# Editing a minibinder against DNA primase

The target is DNA primase from Pseudomonadota.

Target sequence: MSAVNLIDRLEGVRQTGQGRWIARCPAHEDRSPSLSIRELDDGRVLIHDFAGCDPGDVLSAIGLELADLFPKPLAHSEKSTRPNHWHAAREALRTLHRESLIVAIAAENIAAGNALDAADRRLVIAAAGKIRATAEVCR

Starting binder sequence: GFPREYSRITGREFLRRMRRFRRENPEIARSLSLGERARFVDAVMDGEPAYEKLSPREKAIFEQIFGQ

This is the structural model for those sequences.
């Protein structure tokens, strides 16, 4: 995803330079722009909230995930800066997002007093395994 | 149809809506397997192709949870 798509979801956006913007952070109540956005030449988007909000929380507040900070693999013939090699990182982050959410759902179900049956337990174990495998590849 | 707003649901919002649904519909929520809930995650993350794989019952529940 390009920085333009990220910026379109934010309020109070001002460009501060080539590939650089500030905006109001969507993850907390703030009238002052505290969110810094930078698009790198390789297509990655960096964000930092000087008020201290975690990047994951910032993205969650506007309907995005960490994988969206990485560009998708380029189709041939597209004119862009450089082909990027971040497609694997994006895919890994999407896997971590999905599998960790499944684990969180199971945990909340247990906290509500519901035991996991054997099939559900296998799904939790599988989700945890995918998380570990994904993290090992990304080390 | 599959409203585009589902594709913008965050993991936190997903969990908040699932908790609300459980509070308001405890019998139906108890009947949902983790596998069915994982298919809802897929529908939110992957959009209409994943949503269309839901059964009619799953679609009705999904719409009740996420179709605001």
């Amino acid at each position: 995803m390009s920085a333009v798509n990220l910026i379109d979801r934010l309020e109070g956006v001002r460009q501060t330079g080539q590939g650089r913007w500030i905006a109001r952070c969507p993850a907390h109540e703030d009238r002052s722009p505290s969110l810094s956005i930078r698009e790198l030449d390789d297509g990655r988007v960096l964000i930092h909230d000087f008020a201290g909000c975690d990047p994951g929380d910032v993205l969650s507040a506007i309907g995005l995930e960490l994988a969206d900070l990485f560009p998708k693999p380029l189709a041939h013939s597209e004119k862009s800066t450089r082909p990027n090699h971040w497609h694997a990182a994006r895919e890994a982050l999407r896997t971590l997002h999905r599998e960790s959410l499944i684990v969180a759902i199971a945990a909340e179900n247990i906290a509500a007093g519901n035991a996991l049956d054997a099939a559900d337990r296998r799904l939790v174990i599988a989700a945890a395994g995918k998380i570990r495998a994904t993290a090992e590849v990304c080390r | 149809g599959f409203p585009r707003e589902y594709s913008r649901i965050t993991g936190r919002e997903f969990l908040r809506r699932m908790r609300r649904f459980r509070r308001e519909n405890p019998e139906i929520a108890r009947s949902l397997s983790l596998g069915e809930r994982a298919r809802f995650v897929d529908a939110v993350m992957d959009g209409e192709p994943a949503y269309e794989k839901l059964s009619p019952r799953e679609k009705a529940i999904f719409e009740q949870i996420f179709g605001q």

All structures and binding effects described here come from computation rather than measurement.

## R12E+G35K

Problem: What does R12E+G35K do to the starting design, the first baseline?

Solution: Predicted binding is about the same, so the baseline stays. In the binder's second helix, R12 forms a salt bridge with target D57, which the negatively charged E12 cannot keep. In the fourth helix, G35 only grazes the target, whereas K35 lies against target L123. The loss and gain may cancel, or both may matter little.

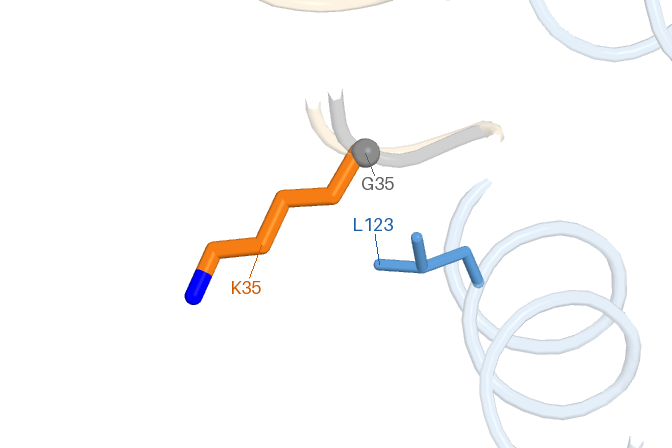
G35K beside target L123, with the old side chain gray, the new one orange and target residues blue. Dashes in these pictures mark polar contacts in a single prediction; the text counts only contacts that most of the models share.

## M45Q

Problem: How does the binder fare with M45Q in its fourth helix?

Solution: It is expected to be a weaker binder, and M45 is kept. Methionine rests against target R94, H97 and R98, with a backbone hydrogen bond to R94. Glutamine keeps that bond and adds one to R94's backbone, but loses H97 and R98. The extra polar contact apparently cannot replace methionine's broader nonpolar coverage.

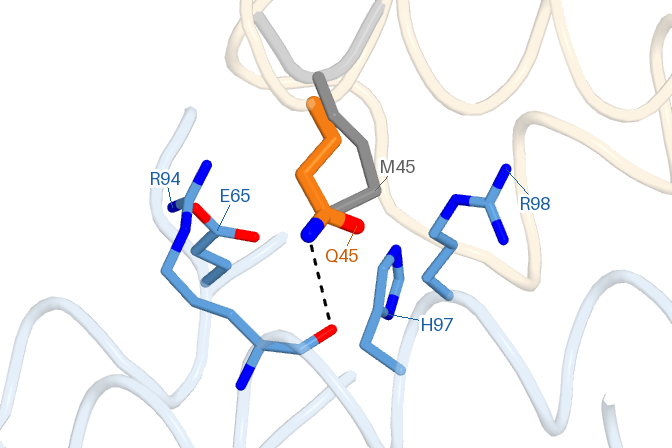
M45Q with target E65, R94, H97 and R98.

## F14Y+R19H

Problem: What follows from F14Y+R19H, both in the second helix?

Solution: The variant is predicted to bind far worse and is dropped. In the baseline, F14 touches target L101 and I105, while R19 pairs with target E108. The variant has no reliably modelled complex. A hydroxyl near nonpolar residues could be costly, as could a shorter, mostly neutral histidine, but the effects cannot be separated.

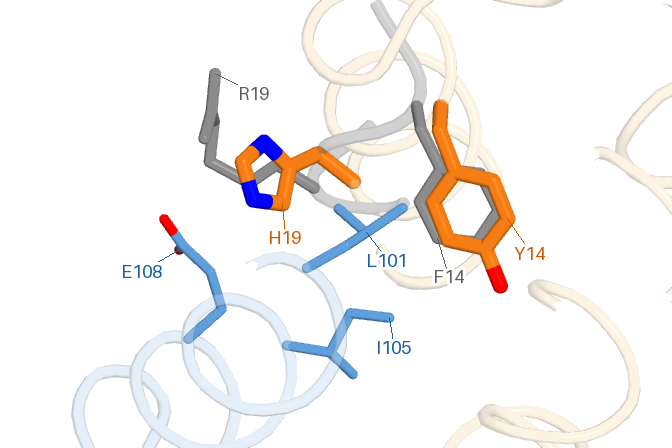
F14Y+R19H with target L101, I105 and E108.

## F14M+K53A

Problem: How does F14M+K53A compare with the baseline?

Solution: This variant is expected to be a stronger binder and becomes the baseline. M14 keeps the contact with target L101 but gives up I105, which binder M18 now reaches. Binder V41 loses its hold on L101. Position 53, in the fifth helix, makes no lasting target contact either way. Flexible methionine may let its neighbors settle better, though neither edit is tested alone.

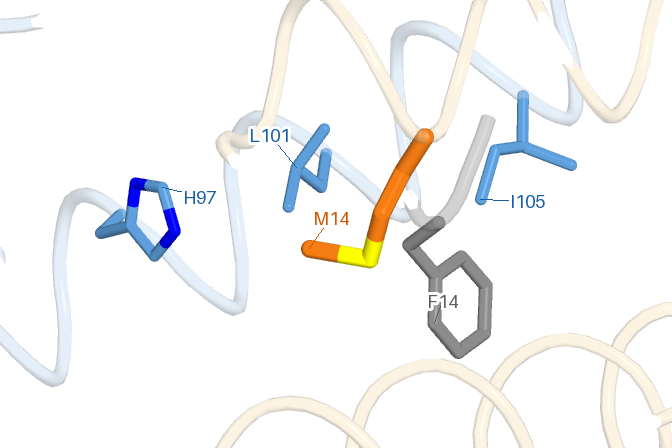
F14M with target H97, L101 and I105.

## L15Y+D42S

Problem: What happens with L15Y+D42S?

Solution: Predicted binding is far worse, leaving the baseline in place. L15, in the second helix, sits against target L101, A104 and I105. D42, in the fourth, forms a salt bridge with target R98. The variant's position on the target is uncertain. Tyrosine may crowd the nonpolar patch, and serine lacks the charge to pair with arginine.

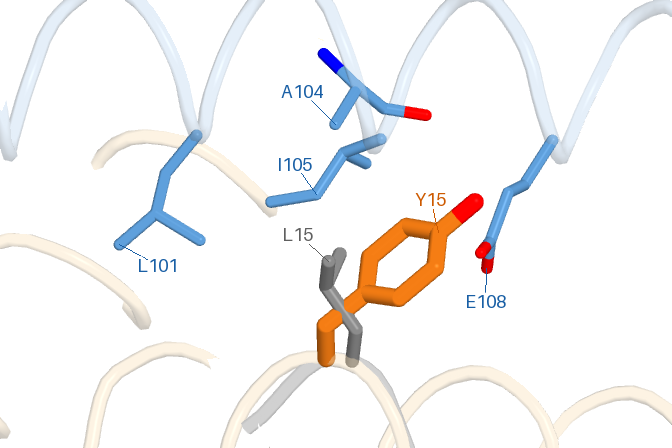
L15Y overlaid on the earlier complex, with target L101, A104, I105 and E108.

## S33N+L34F

Problem: What comes of S33N+L34F, where a loop enters the fourth helix?

Solution: The variant is expected to be a much weaker binder and is set aside. Position 33 only skims the target, before and after. L34 nestles among target I102, I105, A106, D120 and L123, with a backbone hydrogen bond to D120. F34 loses I102, reaches target N109, L116 and V124, and moves its backbone bond to N109. Binder R19 also loses its salt bridge with target E108. The larger ring may displace the binder, despite new contacts.

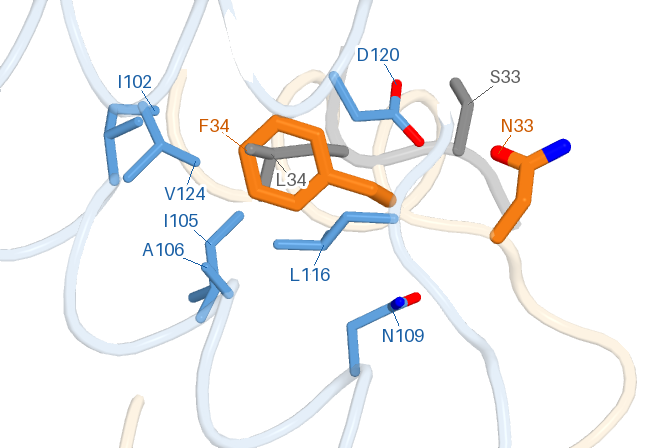
S33N+L34F with target I102, I105, A106, N109, L116, D120 and V124.

## T10L+V41Y

Problem: Where does T10L+V41Y leave the design?

Solution: It is predicted to bind much worse, so neither edit is kept. T10, in a loop, touches target S60. V41, in the fourth helix, brushes target R98, L101 and I105. No dependable arrangement emerges for the variant. Tyrosine may not fit in valine's space, although leucine in the loop could also contribute.

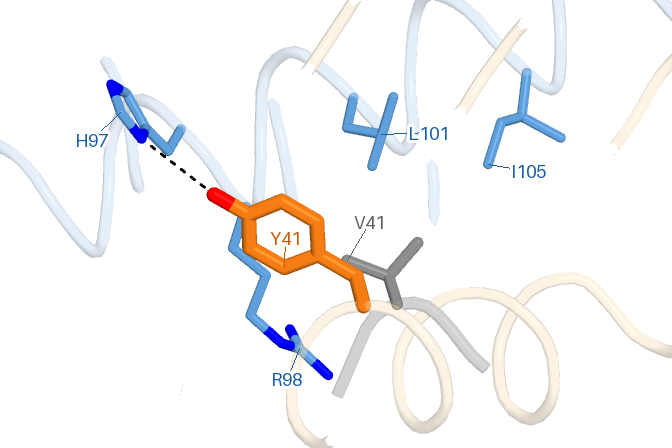
V41Y with target H97, R98, L101 and I105.

## P3N+A43V

Problem: What is the effect of P3N+A43V, in an early loop and the fourth helix?

Solution: The pair is predicted to bind better and joins the baseline. Neither position holds a steady target contact, before or after. Binder V41 regains target L101, which might reflect a subtle shift, but the contacts do not really explain the gain.

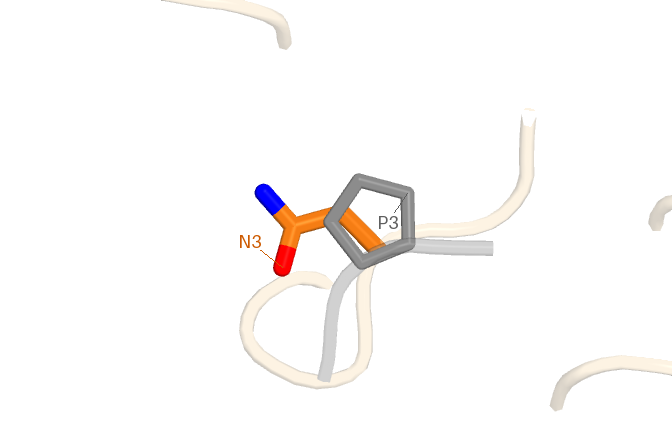
P3N with the two binders overlaid and no target residue near enough to draw.

## R37Q

Problem: What does R37Q change in the fourth helix?

Solution: A stronger binder is expected, and R37Q is carried forward. Like arginine, glutamine lies against target I105, but it also forms a hydrogen bond with target N109. Binder R22 meanwhile moves from target A112 to E108. The shorter, neutral amide seems well suited to this boundary between nonpolar and polar surface.

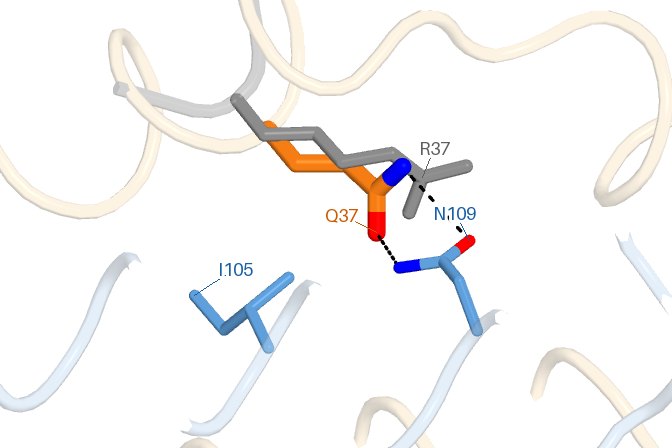
R37Q with target I105 and N109.

## L15S+L34Y

Problem: How does the design respond to L15S+L34Y?

Solution: It is predicted to bind far worse, and both leucines stay. In the baseline they cover the target's nonpolar stretch, L15 around L101 and A104, and L34 around I102 and L123. The variant cannot be placed with confidence. Serine probably covers too little, while tyrosine may be too bulky and polar.

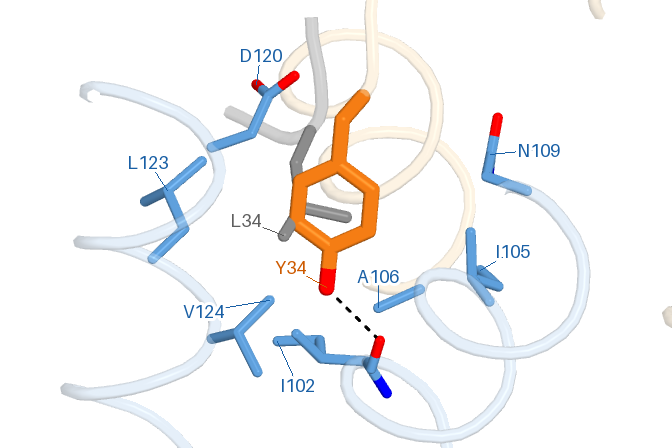
L34Y with target I102, I105, A106, N109, D120, L123 and V124.

## A38W+V41I

Problem: What results from A38W+V41I, both in the fourth helix?

Solution: A much weaker binder is expected, so the baseline holds. W38 keeps alanine's contact with target I102 and adds L123. I41 extends beyond target L101 to R98, I102 and I105. However, binder L34 loses I102, suggesting that the added bulk disturbs the existing fit. Neither edit can be blamed individually.

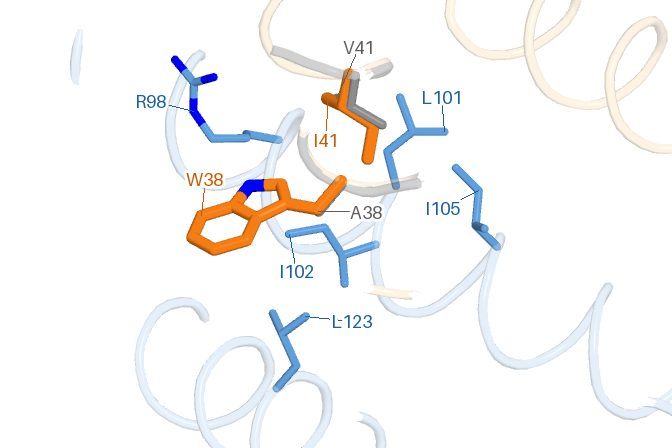
A38W+V41I with target R98, L101, I102, I105 and L123.

## R22F+L34D

Problem: How does R22F+L34D turn out?

Solution: The prediction is for far worse binding, and the variant is discarded. R22, in the second helix, lies against target E108, while L34 occupies its mostly nonpolar pocket. No trustworthy complex is obtained after the edits. Aspartate would bring negative charge into that pocket near target D120, and phenylalanine removes a positive charge beside E108. Both could hurt.

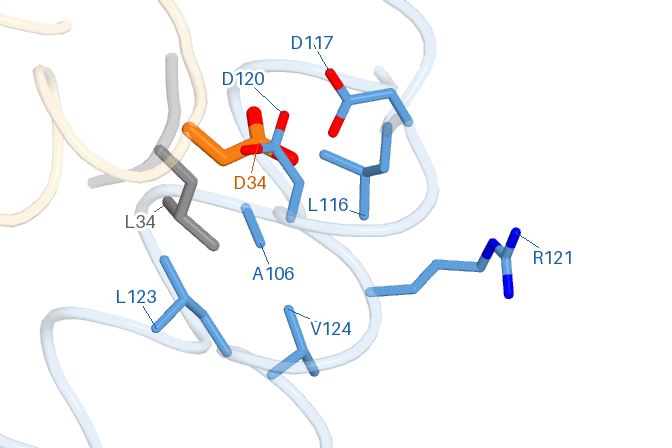
L34D overlaid on the earlier complex, with target A106, L116, D117, D120, R121, L123 and V124.

## R30L

Problem: What does R30L do in the third helix?

Solution: Binding is predicted to be essentially unchanged, and R30 stays. Arginine only grazes N114 in a target loop, whereas leucine rests against it. Binder R22 gains a hydrogen bond with target N109, and binder V41 reaches target R98. These additions seem to count for little, perhaps because leucine meets a polar residue at the interface's edge.

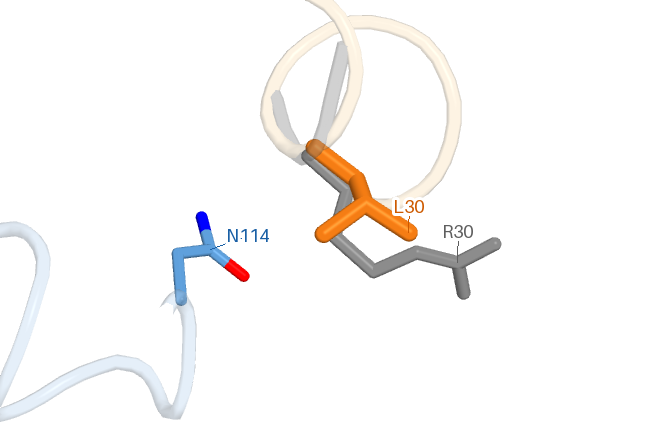
R30L with target N114.

## M18I+R19N

Problem: How does M18I+R19N, in the second helix, compare?

Solution: This variant is predicted to bind worse and is not adopted. I18 touches target I105 just as methionine does. N19 replaces the salt bridge to target E108 with a neutral hydrogen bond. Binder R22 shifts from E108 to target N109, and binder Q37 loses its bond to N109. The lost charge pair is a plausible cause, though isoleucine's branching may also matter.

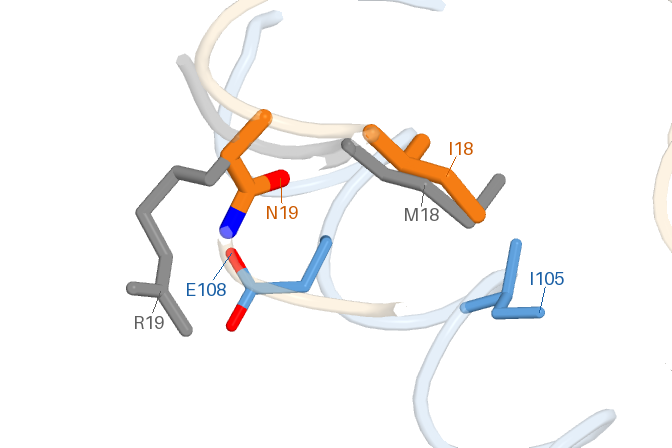
M18I+R19N with target I105 and E108.

## L34S

Problem: What happens with L34S alone?

Solution: The variant is expected to be a weaker binder, so leucine remains. Serine keeps the backbone hydrogen bond to target D120 and adds another bond to it, but loses target I102, I105, A106 and L123. This single edit suggests that filling the nonpolar pocket is worth more than an extra hydrogen bond.

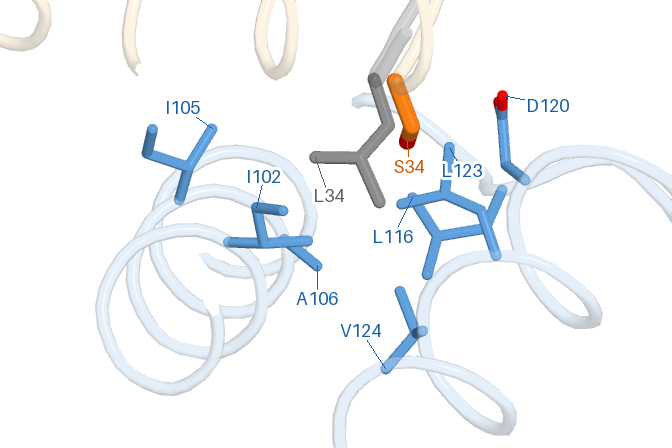
L34S with target I102, I105, A106, L116, D120, L123 and V124.

## L15M+L34N

Problem: What is the outcome of L15M+L34N?

Solution: It is predicted to bind far worse, and the baseline stands. M15 keeps leucine's contacts and adds target E108. N34 retains target A106 and D120 and forms a hydrogen bond with N109, but loses I102, I105 and L123. An underfilled pocket again seems likely, although methionine's share is unknown.

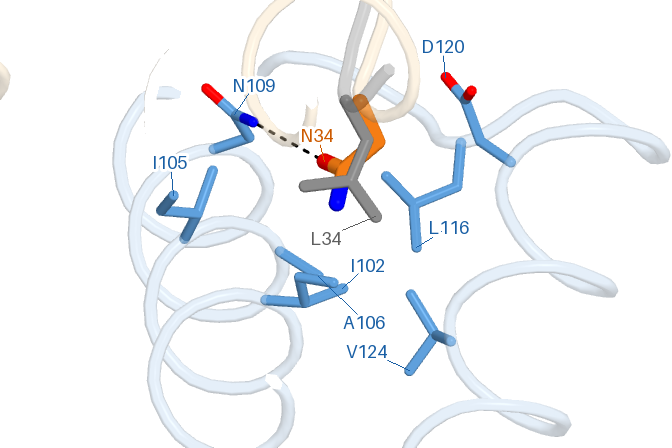
L34N with target I102, I105, A106, N109, L116, D120 and V124.

## The resulting design

The best design carries P3N+F14M+R37Q+A43V+K53A. It is predicted to bind far better than the start, with a confidently modelled interface.

Final binder sequence: GFNREYSRITGREMLRRMRRFRRENPEIARSLSLGEQARFVDVVMDGEPAYEALSPREKAIFEQIFGQ

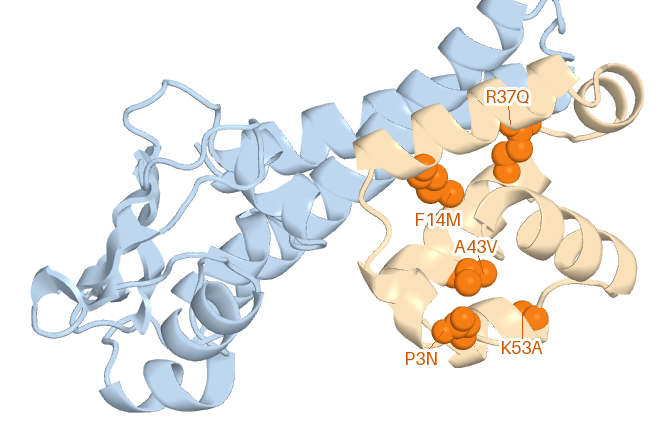
The final complex, with the target pale blue, the binder pale orange and the changed side chains as orange spheres.

## What this target wants

The predictions favor closely fitting aliphatic side chains over target L101, I102, A104, I105, A106 and L123, supplied by binder L15, M18, L34, A38 and V41. Leucine at 34 has the most support: every variant replacing it is predicted to bind worse, although only serine is tested alone. Binder M45 does better than glutamine against target R94, H97 and R98.

Around this core, the predictions favor a neutral amide at binder position 37 to meet target N109. The best design also keeps complementary charges, with binder R19 facing target E108, D42 facing R98 and D46 facing R94. Binder R12's pairing with target D57 may be more dispensable.

The predictions argue against polar residues at binder positions 34 and 45. They also disfavor new aromatic bulk at 15, 34, 38 and 41, though that evidence comes from paired edits. Extra contacts alone do not ensure better predicted binding, especially when they disturb the nonpolar core.